# Editing an antibody against a HypC-family chaperone

The starting design is an antibody Fv that gathers VH and VL around the N-terminus of its target, a HypC/HybG/HupF family hydrogenase formation chaperone from Actinomycetota.

Target: MCLGIPARVVAVADGDARVADVETGSTRRRVSLDMLPAGGKRVEAGDWVVVHMGFAMDAIGADEAMDILRSMAELGMAEGVGIPETAAE

Starting design: VH: QVQLVQSGAEVKKPGSSVKVSCKASGGSFRLASYGWVRQAPGQGLEWVGSVYVYLGRPNYARKFQGRVTITADKSSNIAYMELTSLRFEDTAVYYCARLEIALINRGGKTEIDRKEVWGQGTTVTVSS VL: QSALTQPPSASGSPGQSVTISCTGTYNDVSEYSEVSWYQQHAGKVPKLMIFEDSNRPSGVPDRFSGSKSGNTASLTVSGLQAEDEADYYCSSLDADDKAEVFGGGTKLTVL

Here is the predicted structure of the unmutated complex.
Amino acid sequence: MCLGIPARVVAVADGDARVADVETGSTRRRVSLDMLPAGGKRVEAGDWVVVHMGFAMDAIGADEAMDILRSMAELGMAEGVGIPETAAE
Amino acid sequence: QVQLVQSGAEVKKPGSSVKVSCKASGGSFRLASYGWVRQAPGQGLEWVGSVYVYLGRPNYARKFQGRVTITADKSSNIAYMELTSLRFEDTAVYYCARLEIALINRGGKTEIDRKEVWGQGTTVTVSS
Amino acid sequence: QSALTQPPSASGSPGQSVTISCTGTYNDVSEYSEVSWYQQHAGKVPKLMIFEDSNRPSGVPDRFSGSKSGNTASLTVSGLQAEDEADYYCSSLDADDKAEVFGGGTKLTVL
Repeated sequence: MCLGIPARVVAVADGDARVADVETGSTRRRVSLDMLPAGGKRVEAGDWVVVHMGFAMDAIGADEAMDILRSMAELGMAEGVGIPETAAE
Repeated sequence: QVQLVQSGAEVKKPGSSVKVSCKASGGSFRLASYGWVRQAPGQGLEWVGSVYVYLGRPNYARKFQGRVTITADKSSNIAYMELTSLRFEDTAVYYCARLEIALINRGGKTEIDRKEVWGQGTTVTVSS
Repeated sequence: QSALTQPPSASGSPGQSVTISCTGTYNDVSEYSEVSWYQQHAGKVPKLMIFEDSNRPSGVPDRFSGSKSGNTASLTVSGLQAEDEADYYCSSLDADDKAEVFGGGTKLTVL
């Protein structure tokens, strides 16, 4: 099932692999950029993407990303499990 | 816990259409994703498509592109799958599944809890 | 068209461990492509057992574990119990089709 998690691009790796370091809250991950359009605008550090199953699926705006992350953090709080340190800024 | 209840079994003729519903109870509905997976008799699982409720963005498996429409209604908490131009090989049990993601702070790290629930399935039989 | 390959069957005796493989192409199973595992008892709905290669959803026993190396993901069921008899499916994202795909399934028999 496809449900993307917003993540901010921290760095884009050089080379043919099209890989980026992204972060959600305090957690960083490496993801493939292979799902993004090859001829489109390249993602850069500071951009926001939605990540699904190890792939950046699409770029989104910062306000949209924050709204999604806030709601996901609220669901985690409602279940009594905690609050992400930075995702809910 | 979230429960999903699907609409009842359908018997359809070739060339017709079917629309299956999937009603969710409980849980957060704002950021859910609804996926549809089918299983033909004696066969494995096959992904049909999904929709992310917040963004309204459906994704469909290539073989269903042009024949399937997947929607979700936030106000009623019902997801739908409509499959048109039915063929005999579309005979299957059609499952809906609902995914939510919760972000959990554990030991100063952001962790993910994947909350996935499946409906009971809807048998669609295509016969003359 | 996915090429997630699973053995059609696997078996073990109670208390033993069984490993089910899932082998794909570069676009189906890779360093970055995350694999999920589903359990389906006969006549029942599928249940998510593993996501993100090795993570268990809340409520899944820790005797179910997942791993991935190269182009192959593995589900290991340790301390095998009679109720583990079911069909098991791997799933990944096919980057070319932007679609989720399932392996053909493995019927696990407890002897």

Numbering is sequential along each chain; residues not marked VH or VL belong to the target. Every structure and every effect on binding here is computed, not measured.

CDR-H3 reaches from target Met1 and Leu3 to the helical residues Met72 and Leu75. CDR-L3 covers a largely nonpolar patch around Met35 and Phe55, and salt bridges engage Arg29, Asp58, Asp67 and Glu79.

## VH p.Leu103Met

Up, down, or flat: predicted binding after this edit?

Result: Flat. This CDR-H3 position keeps its backbone hydrogen bond and packing with Met72. Methionine also reaches Leu69, without evident benefit.

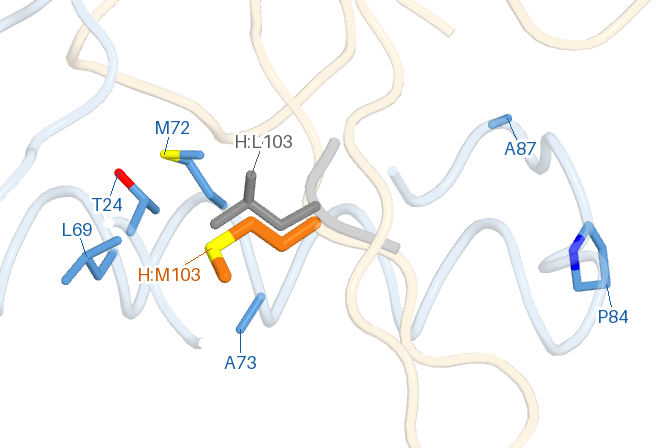
VH p.Leu103Met near target Leu69 and Met72, with the old side chain gray, the new one orange and target residues blue. Only one of the repeated predictions is pictured each time, with dashes for its possible hydrogen bonds; a bond that most other predictions lack is treated as absent in the text.

## VH p.Leu55Tyr, VH p.Ile104Gln and VL p.Tyr32Ile

Does this variant show enhanced predicted affinity over the best design so far?

Result: No, comparable. VH Tyr55 hydrogen-bonds to Glu64, where leucine only packed, but neighbouring VH Tyr54 loses its bond to Asp67. VH Gln104 trades Val81 for Gly76, and VL Ile32 keeps Ser32 while releasing Val19 and Val31. Gains and losses may cancel.

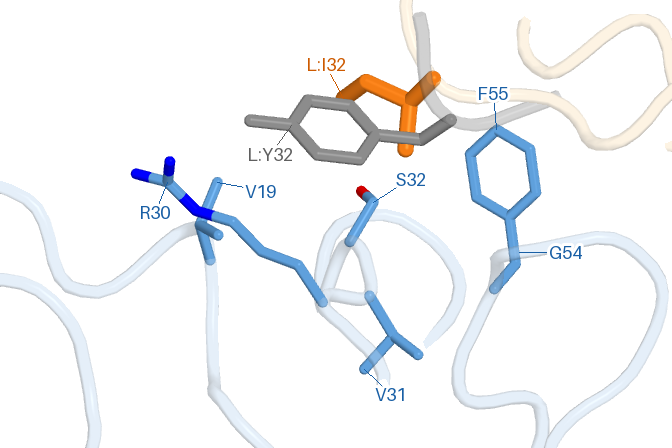
VL p.Tyr32Ile near target Val19, Val31 and Ser32.

## VH p.Leu99Gln, VH p.Arg114Ser and VL p.Ser33Ile

True or false: these edits change modelled binding very little.

Result: True. In CDR-H3, VH Gln99 exchanges packing on Met1 for hydrogen bonds to the backbone of Cys2 and Leu3. VH Ser114 makes no lasting contact where arginine only grazed the target. VL Ile33 rests on Phe55, as serine did.

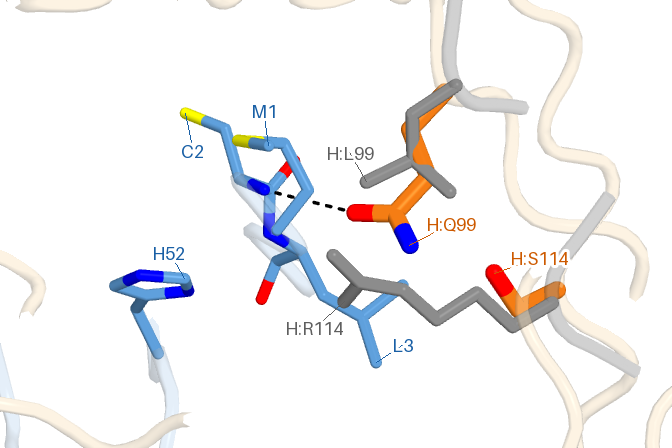
VH p.Leu99Gln and p.Arg114Ser near target Met1, Cys2 and Leu3.

## VH p.Leu55Lys, p.Ile101Met and p.Leu103Glu

Should I expect these edits to boost binding?

Result: No, expect no real change. VH Lys55 leaves Glu64 for a salt bridge with Asp58, while VH Met101 keeps Ile5 and Met72 but loses Leu3. VH Glu103 retains the hydrogen bond to Met72, which uses only backbone atoms.

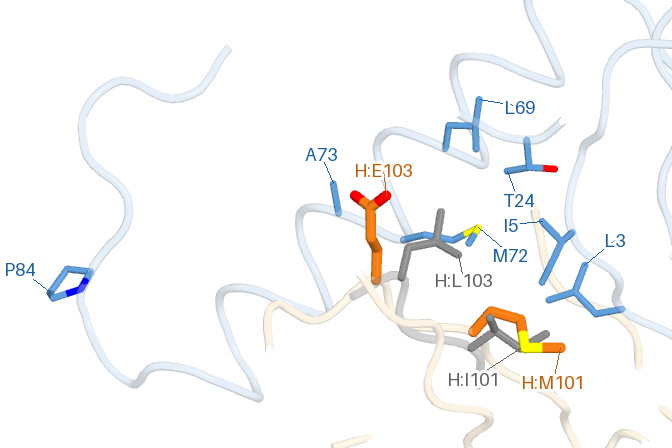
VH p.Leu103Glu and p.Ile101Met near target Leu3, Ile5 and Met72.

## VH p.Ser50Lys

Is this edit predicted to harm or help the complex?

Result: Harmful. The CDR-H2 serine merely brushes Cys2. Lysine lies against Met1, while VH Trp118 loses Met1 and VH Ser33 loses its hydrogen bond to the Cys2 backbone. A long, charged side chain probably crowds the target's N-terminus.

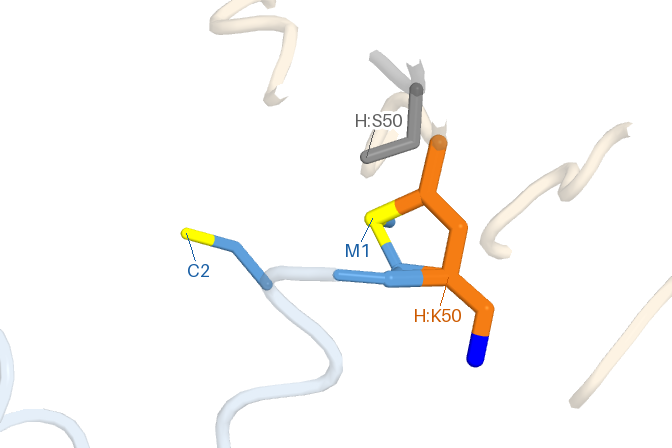
VH p.Ser50Lys near target Met1 and Cys2.

## VH p.Tyr52Asn, VH p.Thr110Gly and VL p.Leu93Ile

Is predicted binding up, down, or flat?

Result: Flat. VH Asn52 gives up tyrosine's packing on Leu3, and VH Gly110 still holds Ser26 through its backbone. In CDR-L3, VL Ile93 loses His52 but keeps Met35, Met53, Phe55 and Met57, plausibly preserving the hydrophobic fit.

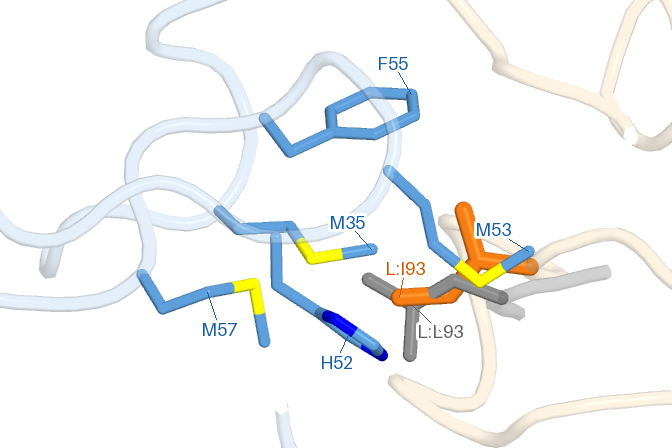
VL p.Leu93Ile near target Met35, Phe55 and Met57.

## VL p.Tyr32Glu

Does this variant show enhanced computed affinity?

Result: No, comparable. Glutamate in CDR-L1 loses Val19 but stays against Val31 and Ser32. The aromatic ring appears dispensable.

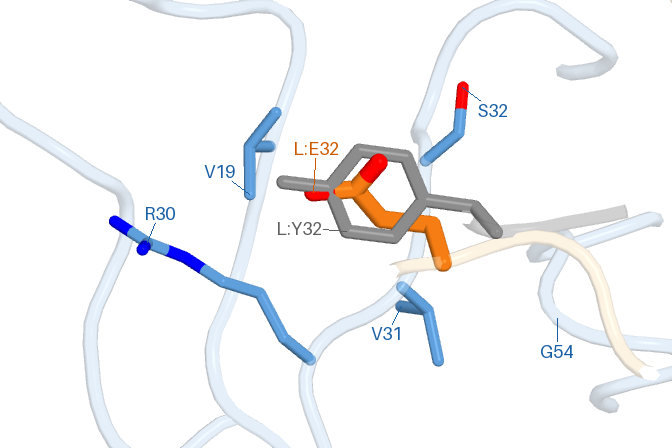
VL p.Tyr32Glu near target Val19, Val31 and Ser32.

## VH p.Arg30His

True or false: this edit changes predicted binding very little.

Result: True. The CDR-H1 arginine forms a salt bridge with Asp67 and a hydrogen bond with Ser71, whereas histidine hardly reaches either. Water may compete with these polar links, limiting their value.

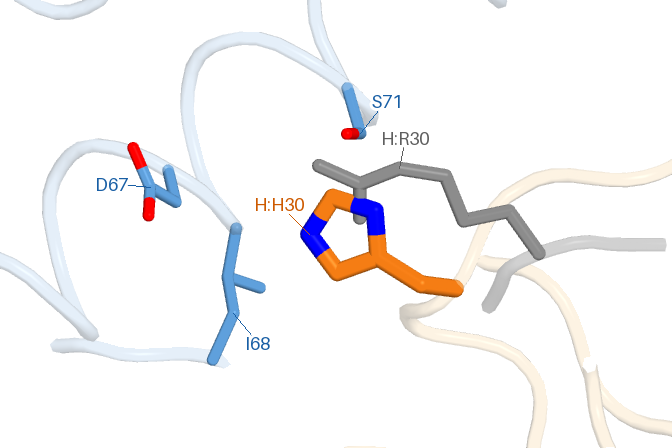
VH p.Arg30His near target Asp67 and Ser71.

## VH p.Ser50Lys, VH p.Leu103Thr and VL p.Asp94Leu

Should I expect a boost in binding from this variant?

Result: No, expect a decline. The antibody shifts on the target. VH Lys50 hydrogen-bonds to His52, VH Thr103 leaves Met72 for Val81, and VL Leu94 loses aspartate's faint contact with Met35. VH Ser33 and VH Trp118 again release the N-terminus. The lysine, unfavorable alone, is the likeliest cause, though the other edits may contribute.

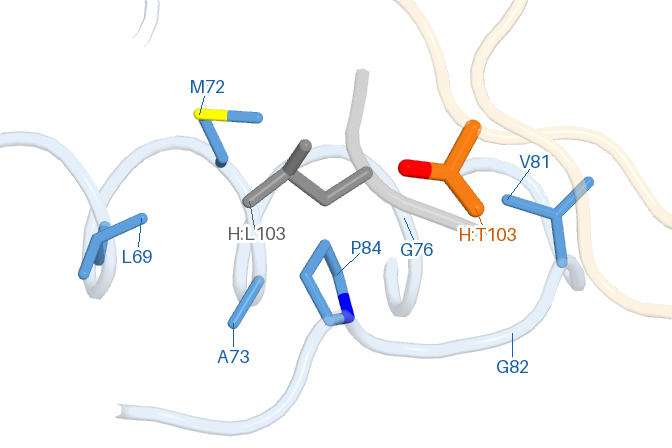
VH p.Leu103Thr near target Met72 and Val81.

## VL p.Leu93His

Is this edit harmful or helpful to the modelled complex?

Result: Harmful. Histidine keeps His52, Met53 and Phe55 but loses Met35 and Met57. A rigid, polar ring probably suits this methionine-rich patch less well than an aliphatic side chain.

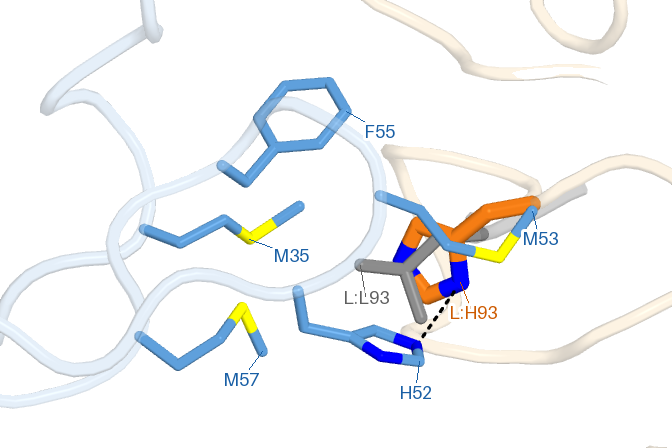
VL p.Leu93His near target Met35, Phe55 and Met57.

## VH p.Ser33Lys, VH p.Leu99Ile and VL p.Ser91Leu

Up, down, or flat: what is predicted for binding?

Result: Down. VH Lys33 keeps Leu3 but lacks serine's hydrogen bond to Cys2, while VH Ile99 preserves leucine's contacts. VL Leu91 meets Met1 where serine skimmed Met53, and VL Glu100 loses its bond to the Met1 backbone. Crowding is again plausible, but no single edit can be blamed.

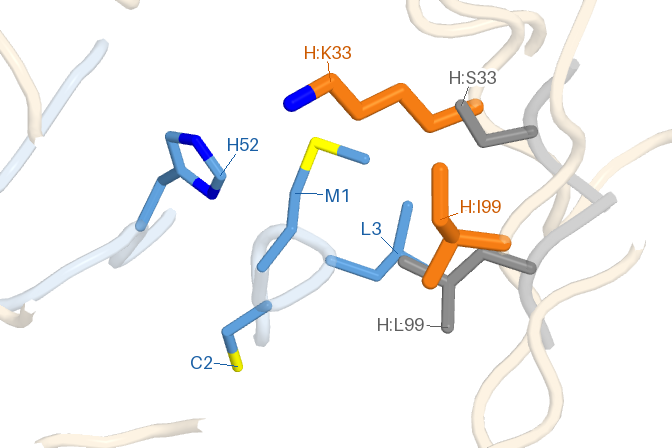
VH p.Ser33Lys and p.Leu99Ile near target Met1, Cys2 and Leu3.

## VH p.Ile101Val

Is predicted affinity enhanced over the best design so far?

Result: No, comparable. Valine still contacts Leu3, Ile5 and Met72, so a smaller hydrophobic side chain seems sufficient.

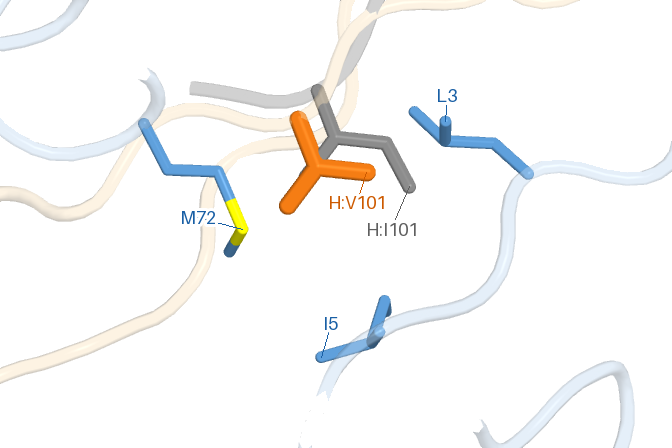
VH p.Ile101Val near target Leu3, Ile5 and Met72.

## VH p.Tyr52Ile, VH p.Ile104Thr and VL p.Leu93Met

True or false: these edits change computed binding very little.

Result: False; predicted binding improves, and all three edits are carried forward. VH Ile52 sits on Cys2 and Gly4 instead of Leu3. Nearby, VH Tyr54 trades its Asp67 hydrogen bond for one to the Gly4 backbone and settles against Pro6 and Val50. VH Thr104 moves from Val81 to Gly76, and VL Met93 covers leucine's patch except Met53. A closer CDR-H2 fit may explain the gain, but no variant separates these edits.

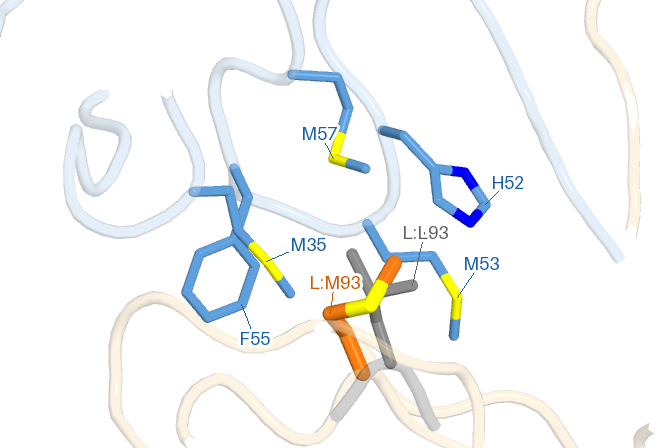
VL p.Leu93Met near target Met35, Phe55 and Met57.

## VH p.Arg114Ile

Should I expect this edit to boost binding?

Result: Yes, a boost is predicted, and the edit is kept. Arginine only grazes Met1 and Leu3, whereas isoleucine nestles against Leu3. VH Leu99 regains Met1 as VH Glu116 loses it. Serine here, alongside other edits, brought no gain, suggesting that hydrophobic contact matters more than removing the charge.

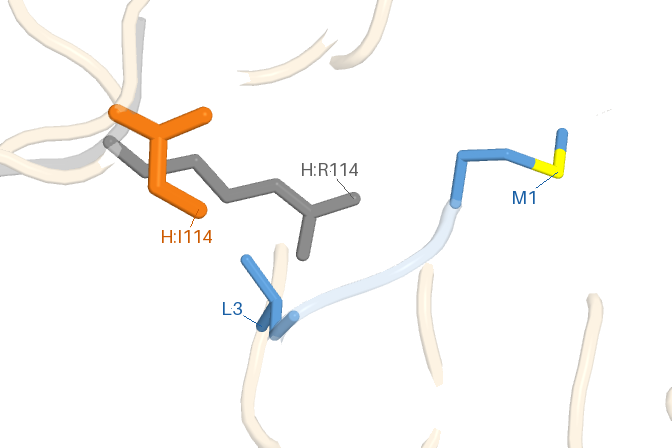
VH p.Arg114Ile near target Met1 and Leu3.

## VH p.Ala102Ser, VH p.Asn105Ala and VL p.Ser30Gly

Are these edits predicted to be harmful or helpful?

Result: Neither; roughly neutral, so they are not kept. VH Ser102 touches Leu75 as alanine did, and the other two positions have no stable target contact before or after. VH Thr110 loses some hydrogen bonding to Ser26 at little apparent cost.

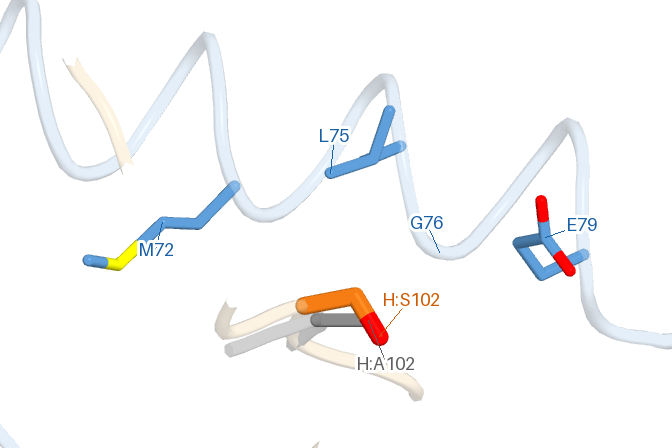
VH p.Ala102Ser near target Met72 and Leu75.

## What this target wants

The best design combines VH p.Tyr52Ile, p.Ile104Thr and p.Arg114Ile with VL p.Leu93Met. Its predicted binding is far better than the starting design's, though the modelled interface is only moderately confident.

Final design: VH: QVQLVQSGAEVKKPGSSVKVSCKASGGSFRLASYGWVRQAPGQGLEWVGSVIVYLGRPNYARKFQGRVTITADKSSNIAYMELTSLRFEDTAVYYCARLEIALTNRGGKTEIDIKEVWGQGTTVTVSS VL: QSALTQPPSASGSPGQSVTISCTGTYNDVSEYSEVSWYQQHAGKVPKLMIFEDSNRPSGVPDRFSGSKSGNTASLTVSGLQAEDEADYYCSSMDADDKAEVFGGGTKLTVL

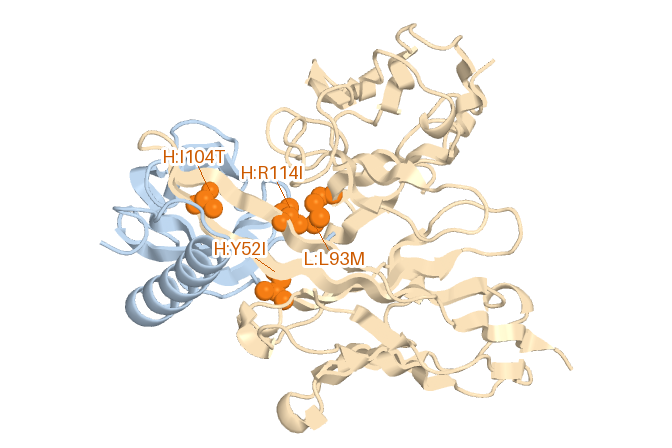
The final complex, with the target pale blue, the binder pale orange and side chains that differ from the start as orange spheres.

The predictions favor a snug, mostly nonpolar enclosure of target Met1 to Ile5: isoleucine at VH 114, an aliphatic residue at VH 101, and VH Ile52 with VH Tyr54 beside Gly4. They also favor small serines at VH 33 and 50, and an aliphatic side chain at VL 93 covering Met35 and Phe55.

VH 103 accepts leucine, methionine or glutamate, each keeping the backbone bond to Met72, and VH 30 and VL 32 appear forgiving. The predictions argue against lysine at VH 50, histidine at VL 93 and, less certainly, added bulk at VH 33 or VL 91.